How can one binder suit both the greasy and the charged parts of a protein surface? The target, a polymerase beta nucleotidyltransferase domain-containing protein from Thermoproteaceae, presents helices where aromatic rings and valines lie among aspartates and arginines. The binder is a 63-residue miniprotein with two helices. All structures and outcomes here come from computation, not measurement.

Target: MVNDLAEVAKIRGCDEYCLNIASRLRVLILRKYQDKFRLVTLFGSLVRGRFTQLSDIDIGVEVGNPENLVYVLPPFIIDAAMELGVVEDKIDVVVLNVGDLPIGLRFDAVVRGVPIYISDWDEYVREFVKVFSEYADFQVFNRVNRLGERYLGALRRIAYG

Starting binder: MSIREELKELKDEVYREAERFQEEYRSAPPEDRRGIIRKYFKFPGLMIVKFERLLERIDEEER

A model of the two together, with the target as the first chain:
Amino acid sequence: MVNDLAEVAKIRGCDEYCLNIASRLRVLILRKYQDKFRLVTLFGSLVRGRFTQLSDIDIGVEVGNPENLVYVLPPFIIDAAMELGVVEDKIDVVVLNVGDLPIGLRFDAVVRGVPIYISDWDEYVREFVKVFSEYADFQVFNRVNRLGERYLGALRRIAYG
Amino acid sequence: MSIREELKELKDEVYREAERFQEEYRSAPPEDRRGIIRKYFKFPGLMIVKFERLLERIDEEER
Repeated sequence: MVNDLAEVAKIRGCDEYCLNIASRLRVLILRKYQDKFRLVTLFGSLVRGRFTQLSDIDIGVEVGNPENLVYVLPPFIIDAAMELGVVEDKIDVVVLNVGDLPIGLRFDAVVRGVPIYISDWDEYVREFVKVFSEYADFQVFNRVNRLGERYLGALRRIAYG
Repeated sequence: MSIREELKELKDEVYREAERFQEEYRSAPPEDRRGIIRKYFKFPGLMIVKFERLLERIDEEER
């Protein structure tokens, strides 16, 4: 099957190495992990074009059943390392739908990240929009607050200094 | 246009494009769905660039 996600990956900044990793991981996921994951993305330096020999391969996952993580993630890391010909320490998996993730990490994995497996496109699109909106609000709010603090600081210096 | 208005317009654009994709995808026969994905595949990147430009303008105002 032609992988439409490969064209998405190219536009999002994935070079030939990144595309090869994406393709190999997708084959593995379709073979052994379809019923375990709802979404799998690549993110981090691999996607942004700053990947080095010291970099980890950052993988974001949404799992179908969070209670089974200890039985799903270790085998997946081992299989991924074998498939890619790297040591297991190079595979960094972030679970996106369990626990309290910082919104910046979620944005990096879901919005900036390149999807390599999607089980339900409607769910993916809804999550993309939600994460984009929450992160955008957070970043603008923080920046506006910094401008306000600088202004108040300047007024205090004039009044007291 | 204010920062608040620009952020709202960007979020509205993201929402509208997501709705367009979902409407087309849901209503399409399975054989057409790959073409619909291709039609929309540049949108996420474009929205990220627009958002980053908004942040840059805010950061420039801090100077």

Each step makes swaps in the working design, the best binder so far, and is judged against it. Swapped residues belong to the binder, and the partners they touch to the target.

Does L55D/E61Y/R63D strengthen or weaken the complex? Near the binder's C-terminus, Leu55 rests on target Gln139 and Arg143, while Glu61 and Arg63 only graze the surface.

Prediction: It does neither appreciably, so the starting binder stays. Asp55 forms salt bridges with Arg143 and Arg146, and Tyr61 meets Leu147 and Arg150. However, the binder shifts and loses some first-helix contacts, possibly cancelling those gains.

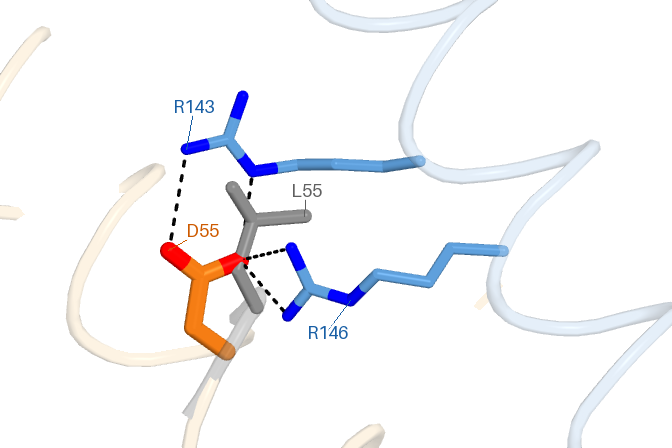
L55D beside target Arg143 and Arg146, with the old binder laid onto the new pose (old side chain gray, new orange, target residues blue). Throughout, dashed lines are the polar contacts of just the one model drawn; the text follows the consensus of the predictions, so the two can differ.

Does binding drop with Q22I/G45T/F51L? First-helix Gln22 hydrogen-bonds to the backbone of target Asp122. On the second helix, Gly45 skims Arg12, and Phe51 contacts Phe132, Tyr135, Ala136 and Gln139.

Prediction: No, it climbs, and all three swaps are kept. Ile22 lies against Asp122 and Val125, Leu51 retains its partners except Gln139, and Thr45 remains peripheral. Branched aliphatic side chains may fit these patches better, though no swap is isolated.

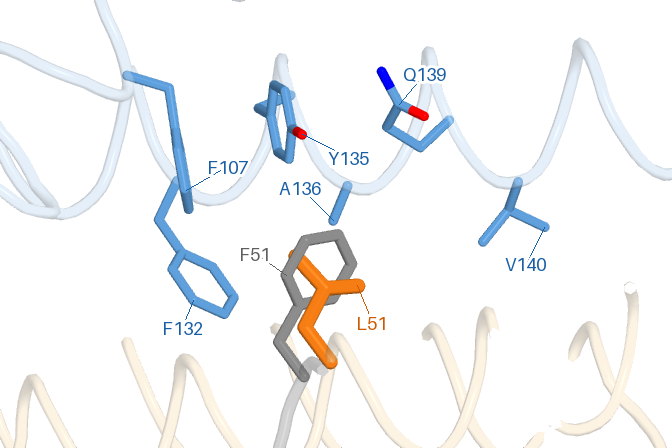
F51L among target Phe107, Phe132, Tyr135 and Ala136.

Is L55F/I58N/E61D affinity-enhancing, affinity-reducing or affinity-neutral? Leu55 and Ile58 both cover target Val140 and Arg143, while Glu61 has no stable partner.

Prediction: Strongly affinity-reducing, so the swaps are discarded. Phe55 touches Gln139 and Arg143, but neither Asn58 nor Asp61 holds a contact. Losing nonpolar cover over Val140 is a plausible cause.

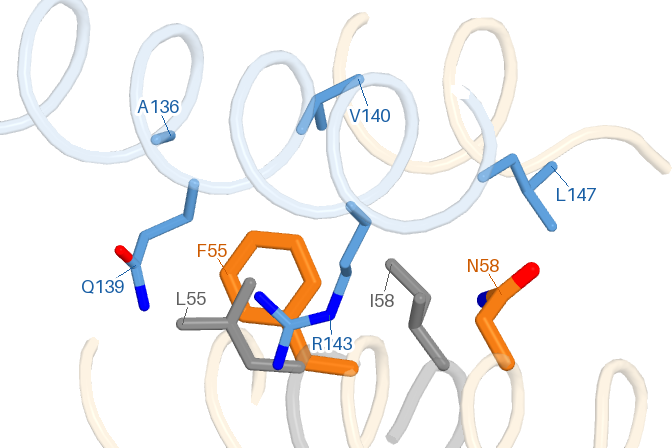
L55F/I58N near target Gln139, Val140 and Arg143.

Does V14W/F41W/M47G strengthen or weaken the complex? Val14, midway along the first helix, touches target Val129 and Phe132. On the second, Phe41 meets Val8 and Trp121, and Met47 meets Phe132.

Prediction: It weakens it and is set aside. Both tryptophans reach further partners, including Phe128, while Gly47 nearly loses Phe132. The large rings may crowd the interface, or glycine may loosen the helix.

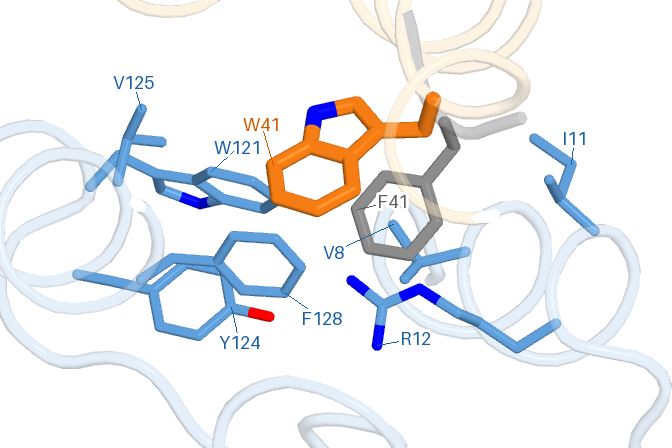
F41W among target Ile11, Arg12, Trp121, Tyr124 and Phe128.

Does binding drop with L54Y/L55E/E62R? Leu54 brushes target Val140, Leu55 sits against it, and Glu62 pairs with Arg146 while touching Leu147 and Arg150.

Prediction: Yes, sharply, and the working design stands. Tyr54 finds no lasting partner, Glu55 loses Val140, and Arg62 merely grazes Arg143. Binder Asp59 also loses its bridge to Arg146. This arginine-rich stretch probably repels an added positive charge.

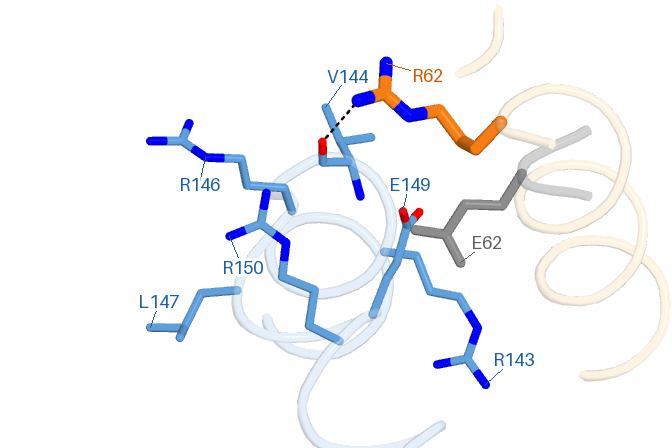
E62R facing target Arg143, Arg146, Leu147 and Arg150.

Is R26H/L55F affinity-enhancing, reducing or neutral? First-helix Arg26 bridges to target Asp122 but lies near the positive Arg126. Leu55 touches Gln139, Val140 and Arg143.

Prediction: Affinity-enhancing, and both swaps carry forward. His26 hydrogen-bonds to Asp122, and Phe55 reaches Tyr135. Mostly uncharged histidine may relieve repulsion while phenylalanine adds aromatic packing. The earlier setback with Phe55 therefore probably reflects its accompanying swaps.

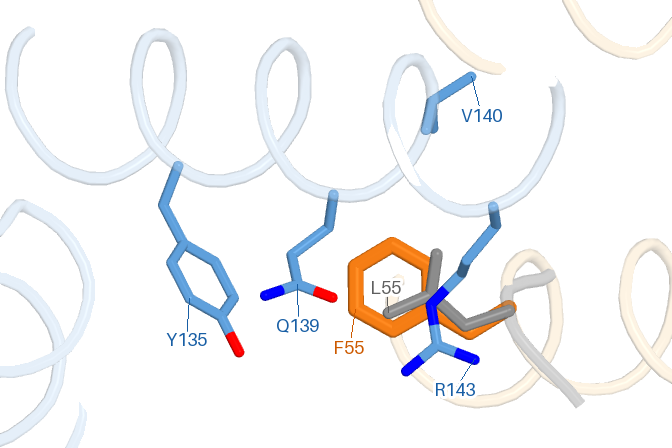
L55F beside target Tyr135, Gln139, Val140 and Arg143.

Does I22R/Y40M/I58W strengthen or weaken the complex? Ile22 touches target Asp122, Val125 and Arg126, second-helix Tyr40 rests on Val125, and Ile58 covers Val140 and Arg143.

Prediction: It weakens it greatly and is dropped. Arg22 gains a salt bridge to Asp122 but approaches Arg126, Met40 makes only glancing contacts, and Trp58 keeps isoleucine's partners. Repulsion and thinner packing may outweigh the new bridge.

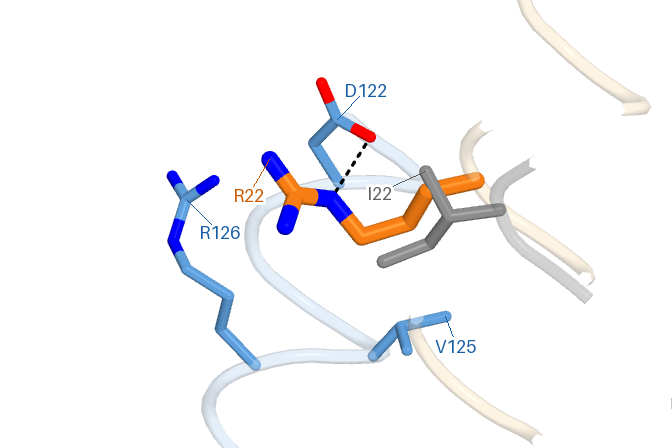
I22R beside target Asp122, Val125 and Arg126.

Does binding drop with F21I/M47Y? First-helix Phe21 lies against target Trp121 and Val125, and Met47 against Phe132.

Prediction: Yes, steeply, so neither swap stays. Ile21 loses both partners, while Tyr47 still touches Phe132. Isoleucine seems too short to replace the ring, although tyrosine's bulk could also contribute.

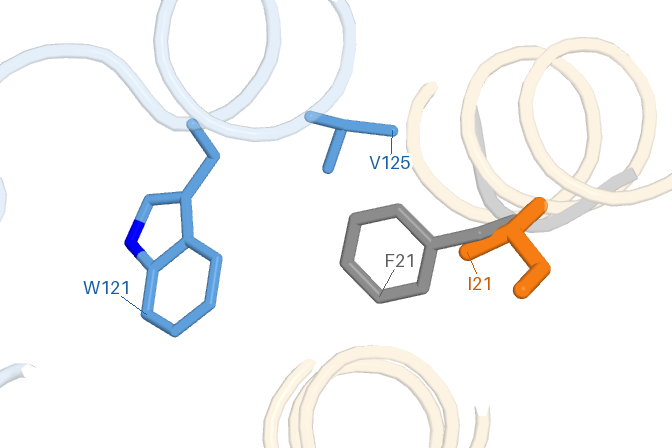
F21I with target Trp121 and Val125.

Is F21M/I22L/F55N affinity-enhancing, reducing or neutral? Phe21 and Ile22 share target Val125, while Phe55 spans Tyr135, Gln139 and Arg143.

Prediction: Strongly affinity-reducing, and the working design is unchanged. Met21 keeps Trp121 and Val125, Leu22 loses Arg126, and Asn55 retains only Arg143. Reduced packing on both helices may be responsible.

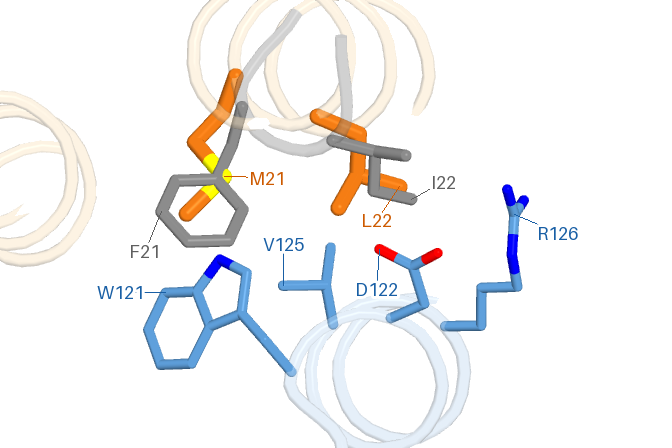
F21M/I22L near target Trp121, Asp122, Val125 and Arg126.

Does K11E/I37L/F55Y strengthen or weaken the complex? First-helix Lys11 forms a salt bridge with target Asp137. On the second helix, Ile37 touches Asp4 and Trp121, and Phe55 meets Tyr135, Gln139 and Arg143.

Prediction: It weakens it severely and is discarded. Leu37 and Tyr55 keep the same partners, but Glu11 puts negative charge beside Asp137. Turning attraction into repulsion is the likeliest explanation.

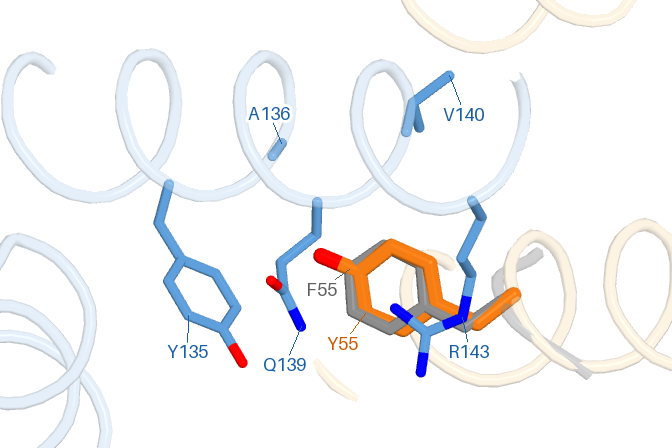
F55Y beside target Tyr135, Gln139 and Arg143.

Does binding drop with L7I/V14I/Y15L? Along the first helix, Leu7 touches target Ala136 and Val140, Val14 touches Phe128, Val129 and Phe132, and Tyr15 touches Val129.

Prediction: Yes, it drops, and the swaps are left behind. All three new residues keep their predecessors' partners, so these contacts do not explain the decline.

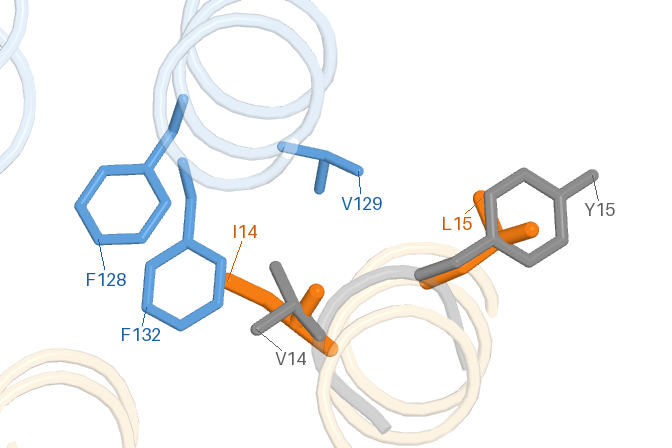
V14I/Y15L against target Phe128, Val129 and Phe132.

Is L51H/I58L affinity-enhancing, reducing or neutral? Leu51 nestles among target Phe107, Phe132, Tyr135 and Ala136, and Ile58 rests on Val140 and Arg143.

Prediction: Strongly affinity-reducing, so neither is kept. No reliable bound arrangement emerges, leaving the new contacts unknown. Burying polar histidine in a hydrophobic pocket may be costly.

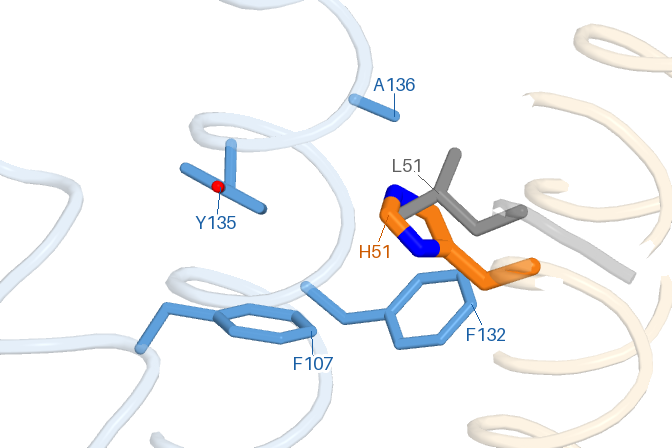
L51H with target Phe107, Phe132, Tyr135 and Ala136.

Does L7M/Y25W strengthen or weaken the complex? Toward opposite ends of the first helix, Leu7 meets target Ala136 and Val140, and Tyr25 meets Trp121.

Prediction: It weakens it greatly and is set aside. Both replacements retain those partners. Some packing elsewhere disappears, including binder Val14 against Phe128, but the contacts give no clear cause.

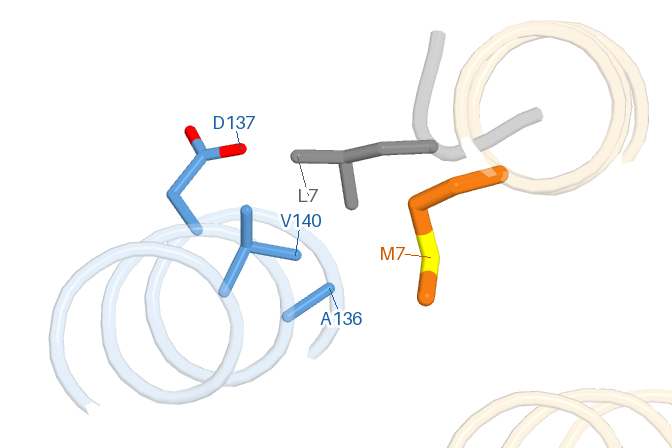
L7M near target Ala136, Asp137 and Val140.

Does binding drop with R34N/I58L/E62L? Along the second helix, Arg34 bridges to target Asp4, Ile58 covers Val140 and Arg143, and Glu62 bridges to Arg150.

Prediction: No, it holds about steady, and the working design stays. Asn34 hydrogen-bonds to Asp4's backbone and Leu62 lies on Arg143 and Leu147, perhaps offsetting the lost bridges. Leu58 keeps its partners, and its tolerance here points to His51 as the trouble in L51H/I58L.

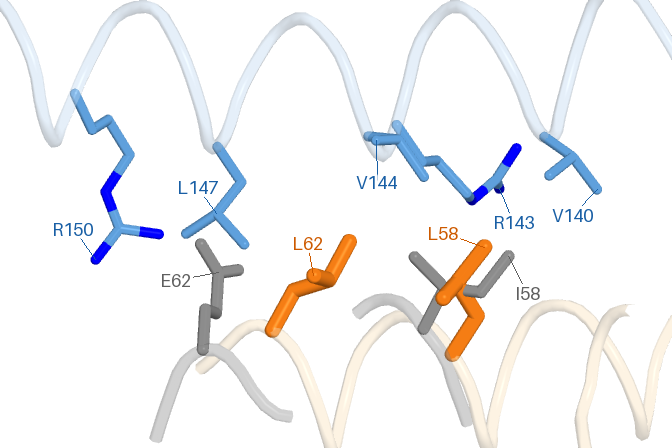
I58L/E62L beside target Val140, Arg143, Leu147 and Arg150.

Is R4I/F41M/M47A affinity-enhancing, reducing or neutral? Arg4, near the binder's N-terminus, has no regular partner. Phe41 touches target Val8, Pro115, Trp121 and Tyr124, and Met47 touches Phe132.

Prediction: Affinity-enhancing, and all three join the working design. Ile4 brushes Val140, Met41 keeps every partner but Pro115, and Ala47 still reaches Phe132. Slimmer side chains may let the helix settle better, and alanine, unlike glycine, favors helices. The credit cannot be divided.

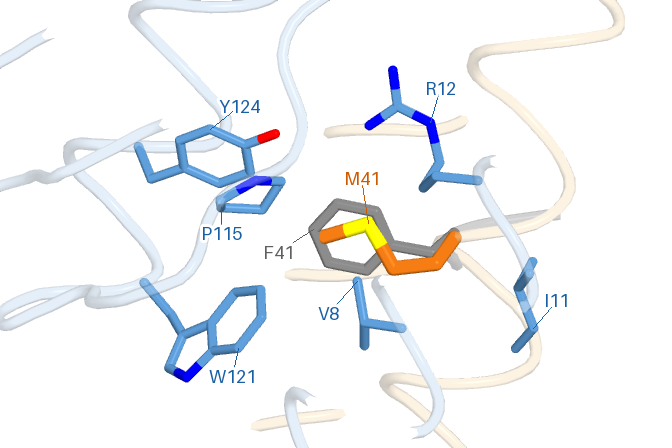
F41M among target Val8, Pro115, Trp121 and Tyr124.

Does R34D/M41F strengthen or weaken the complex? Arg34 bridges to target Asp4 and Glu7, while Met41 touches Val8, Trp121 and Tyr124.

Prediction: It weakens it and is not kept. Asp34 loses both bridges and touches only Met1, while Phe41 regains Pro115. An acid probably suits this acidic patch poorly, though the restored ring may share the blame.

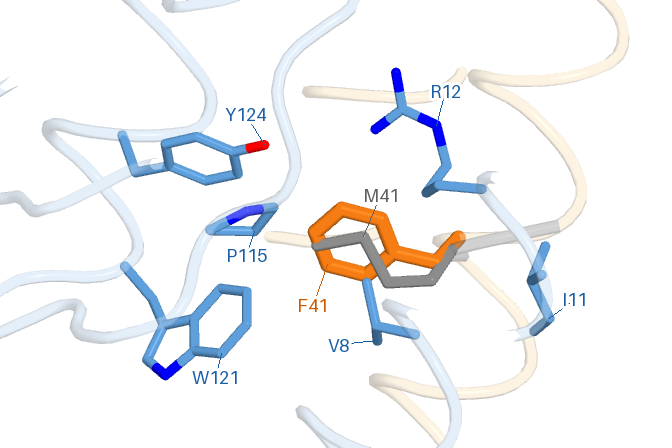
M41F among target Val8, Pro115, Trp121 and Tyr124.

Which design comes out best overall? It carries R4I/Q22I/R26H/F41M/G45T/M47A/F51L/L55F, has a confidently modelled interface, and is predicted to bind far better than the start.

Final binder: MSIIEELKELKDEVYREAERFIEEYHSAPPEDRRGIIRKYMKFPTLAIVKLERLFERIDEEER

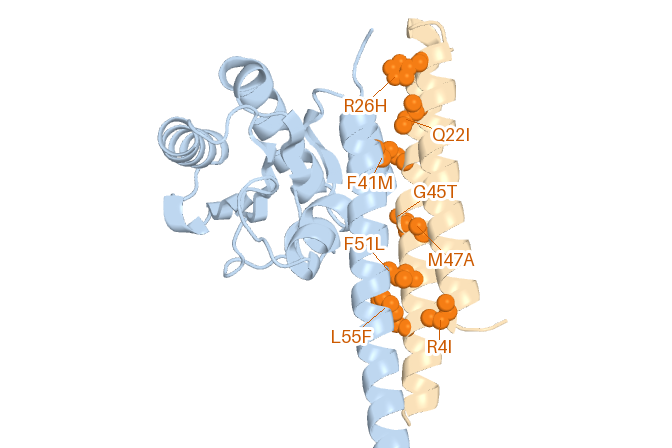
The whole final complex, with the target pale blue, the binder pale orange, and side chains that differ from the start as orange spheres.

What does this target want from a binder? Because swaps come in groups, preferences at single positions are inferences. The predictions favor a fitted hydrophobic core: binder Val14, Ala47 and Leu51 around target Phe132, and binder Phe21, Ile22, Tyr25, Tyr40 and flexible Met41 around target Trp121 and Val125. Binder Leu7 and a medium aliphatic residue at 58 cover target Val140, while Phe55 reaches target Tyr135.

Around that core, they favor matched polar groups: binder Lys11 opposite target Asp137, arginine or a neutral hydrogen-bonding residue at 34 near target Asp4, His26 beside target Asp122, and acids at 52, 59 and 62 facing target arginines, although leucine is tolerated at 62. They disfavor charge reversals at binder positions 11, 34 and 62, arginine near target Arg126, polar residues at 51 or 58, and added bulk where a side chain already fits.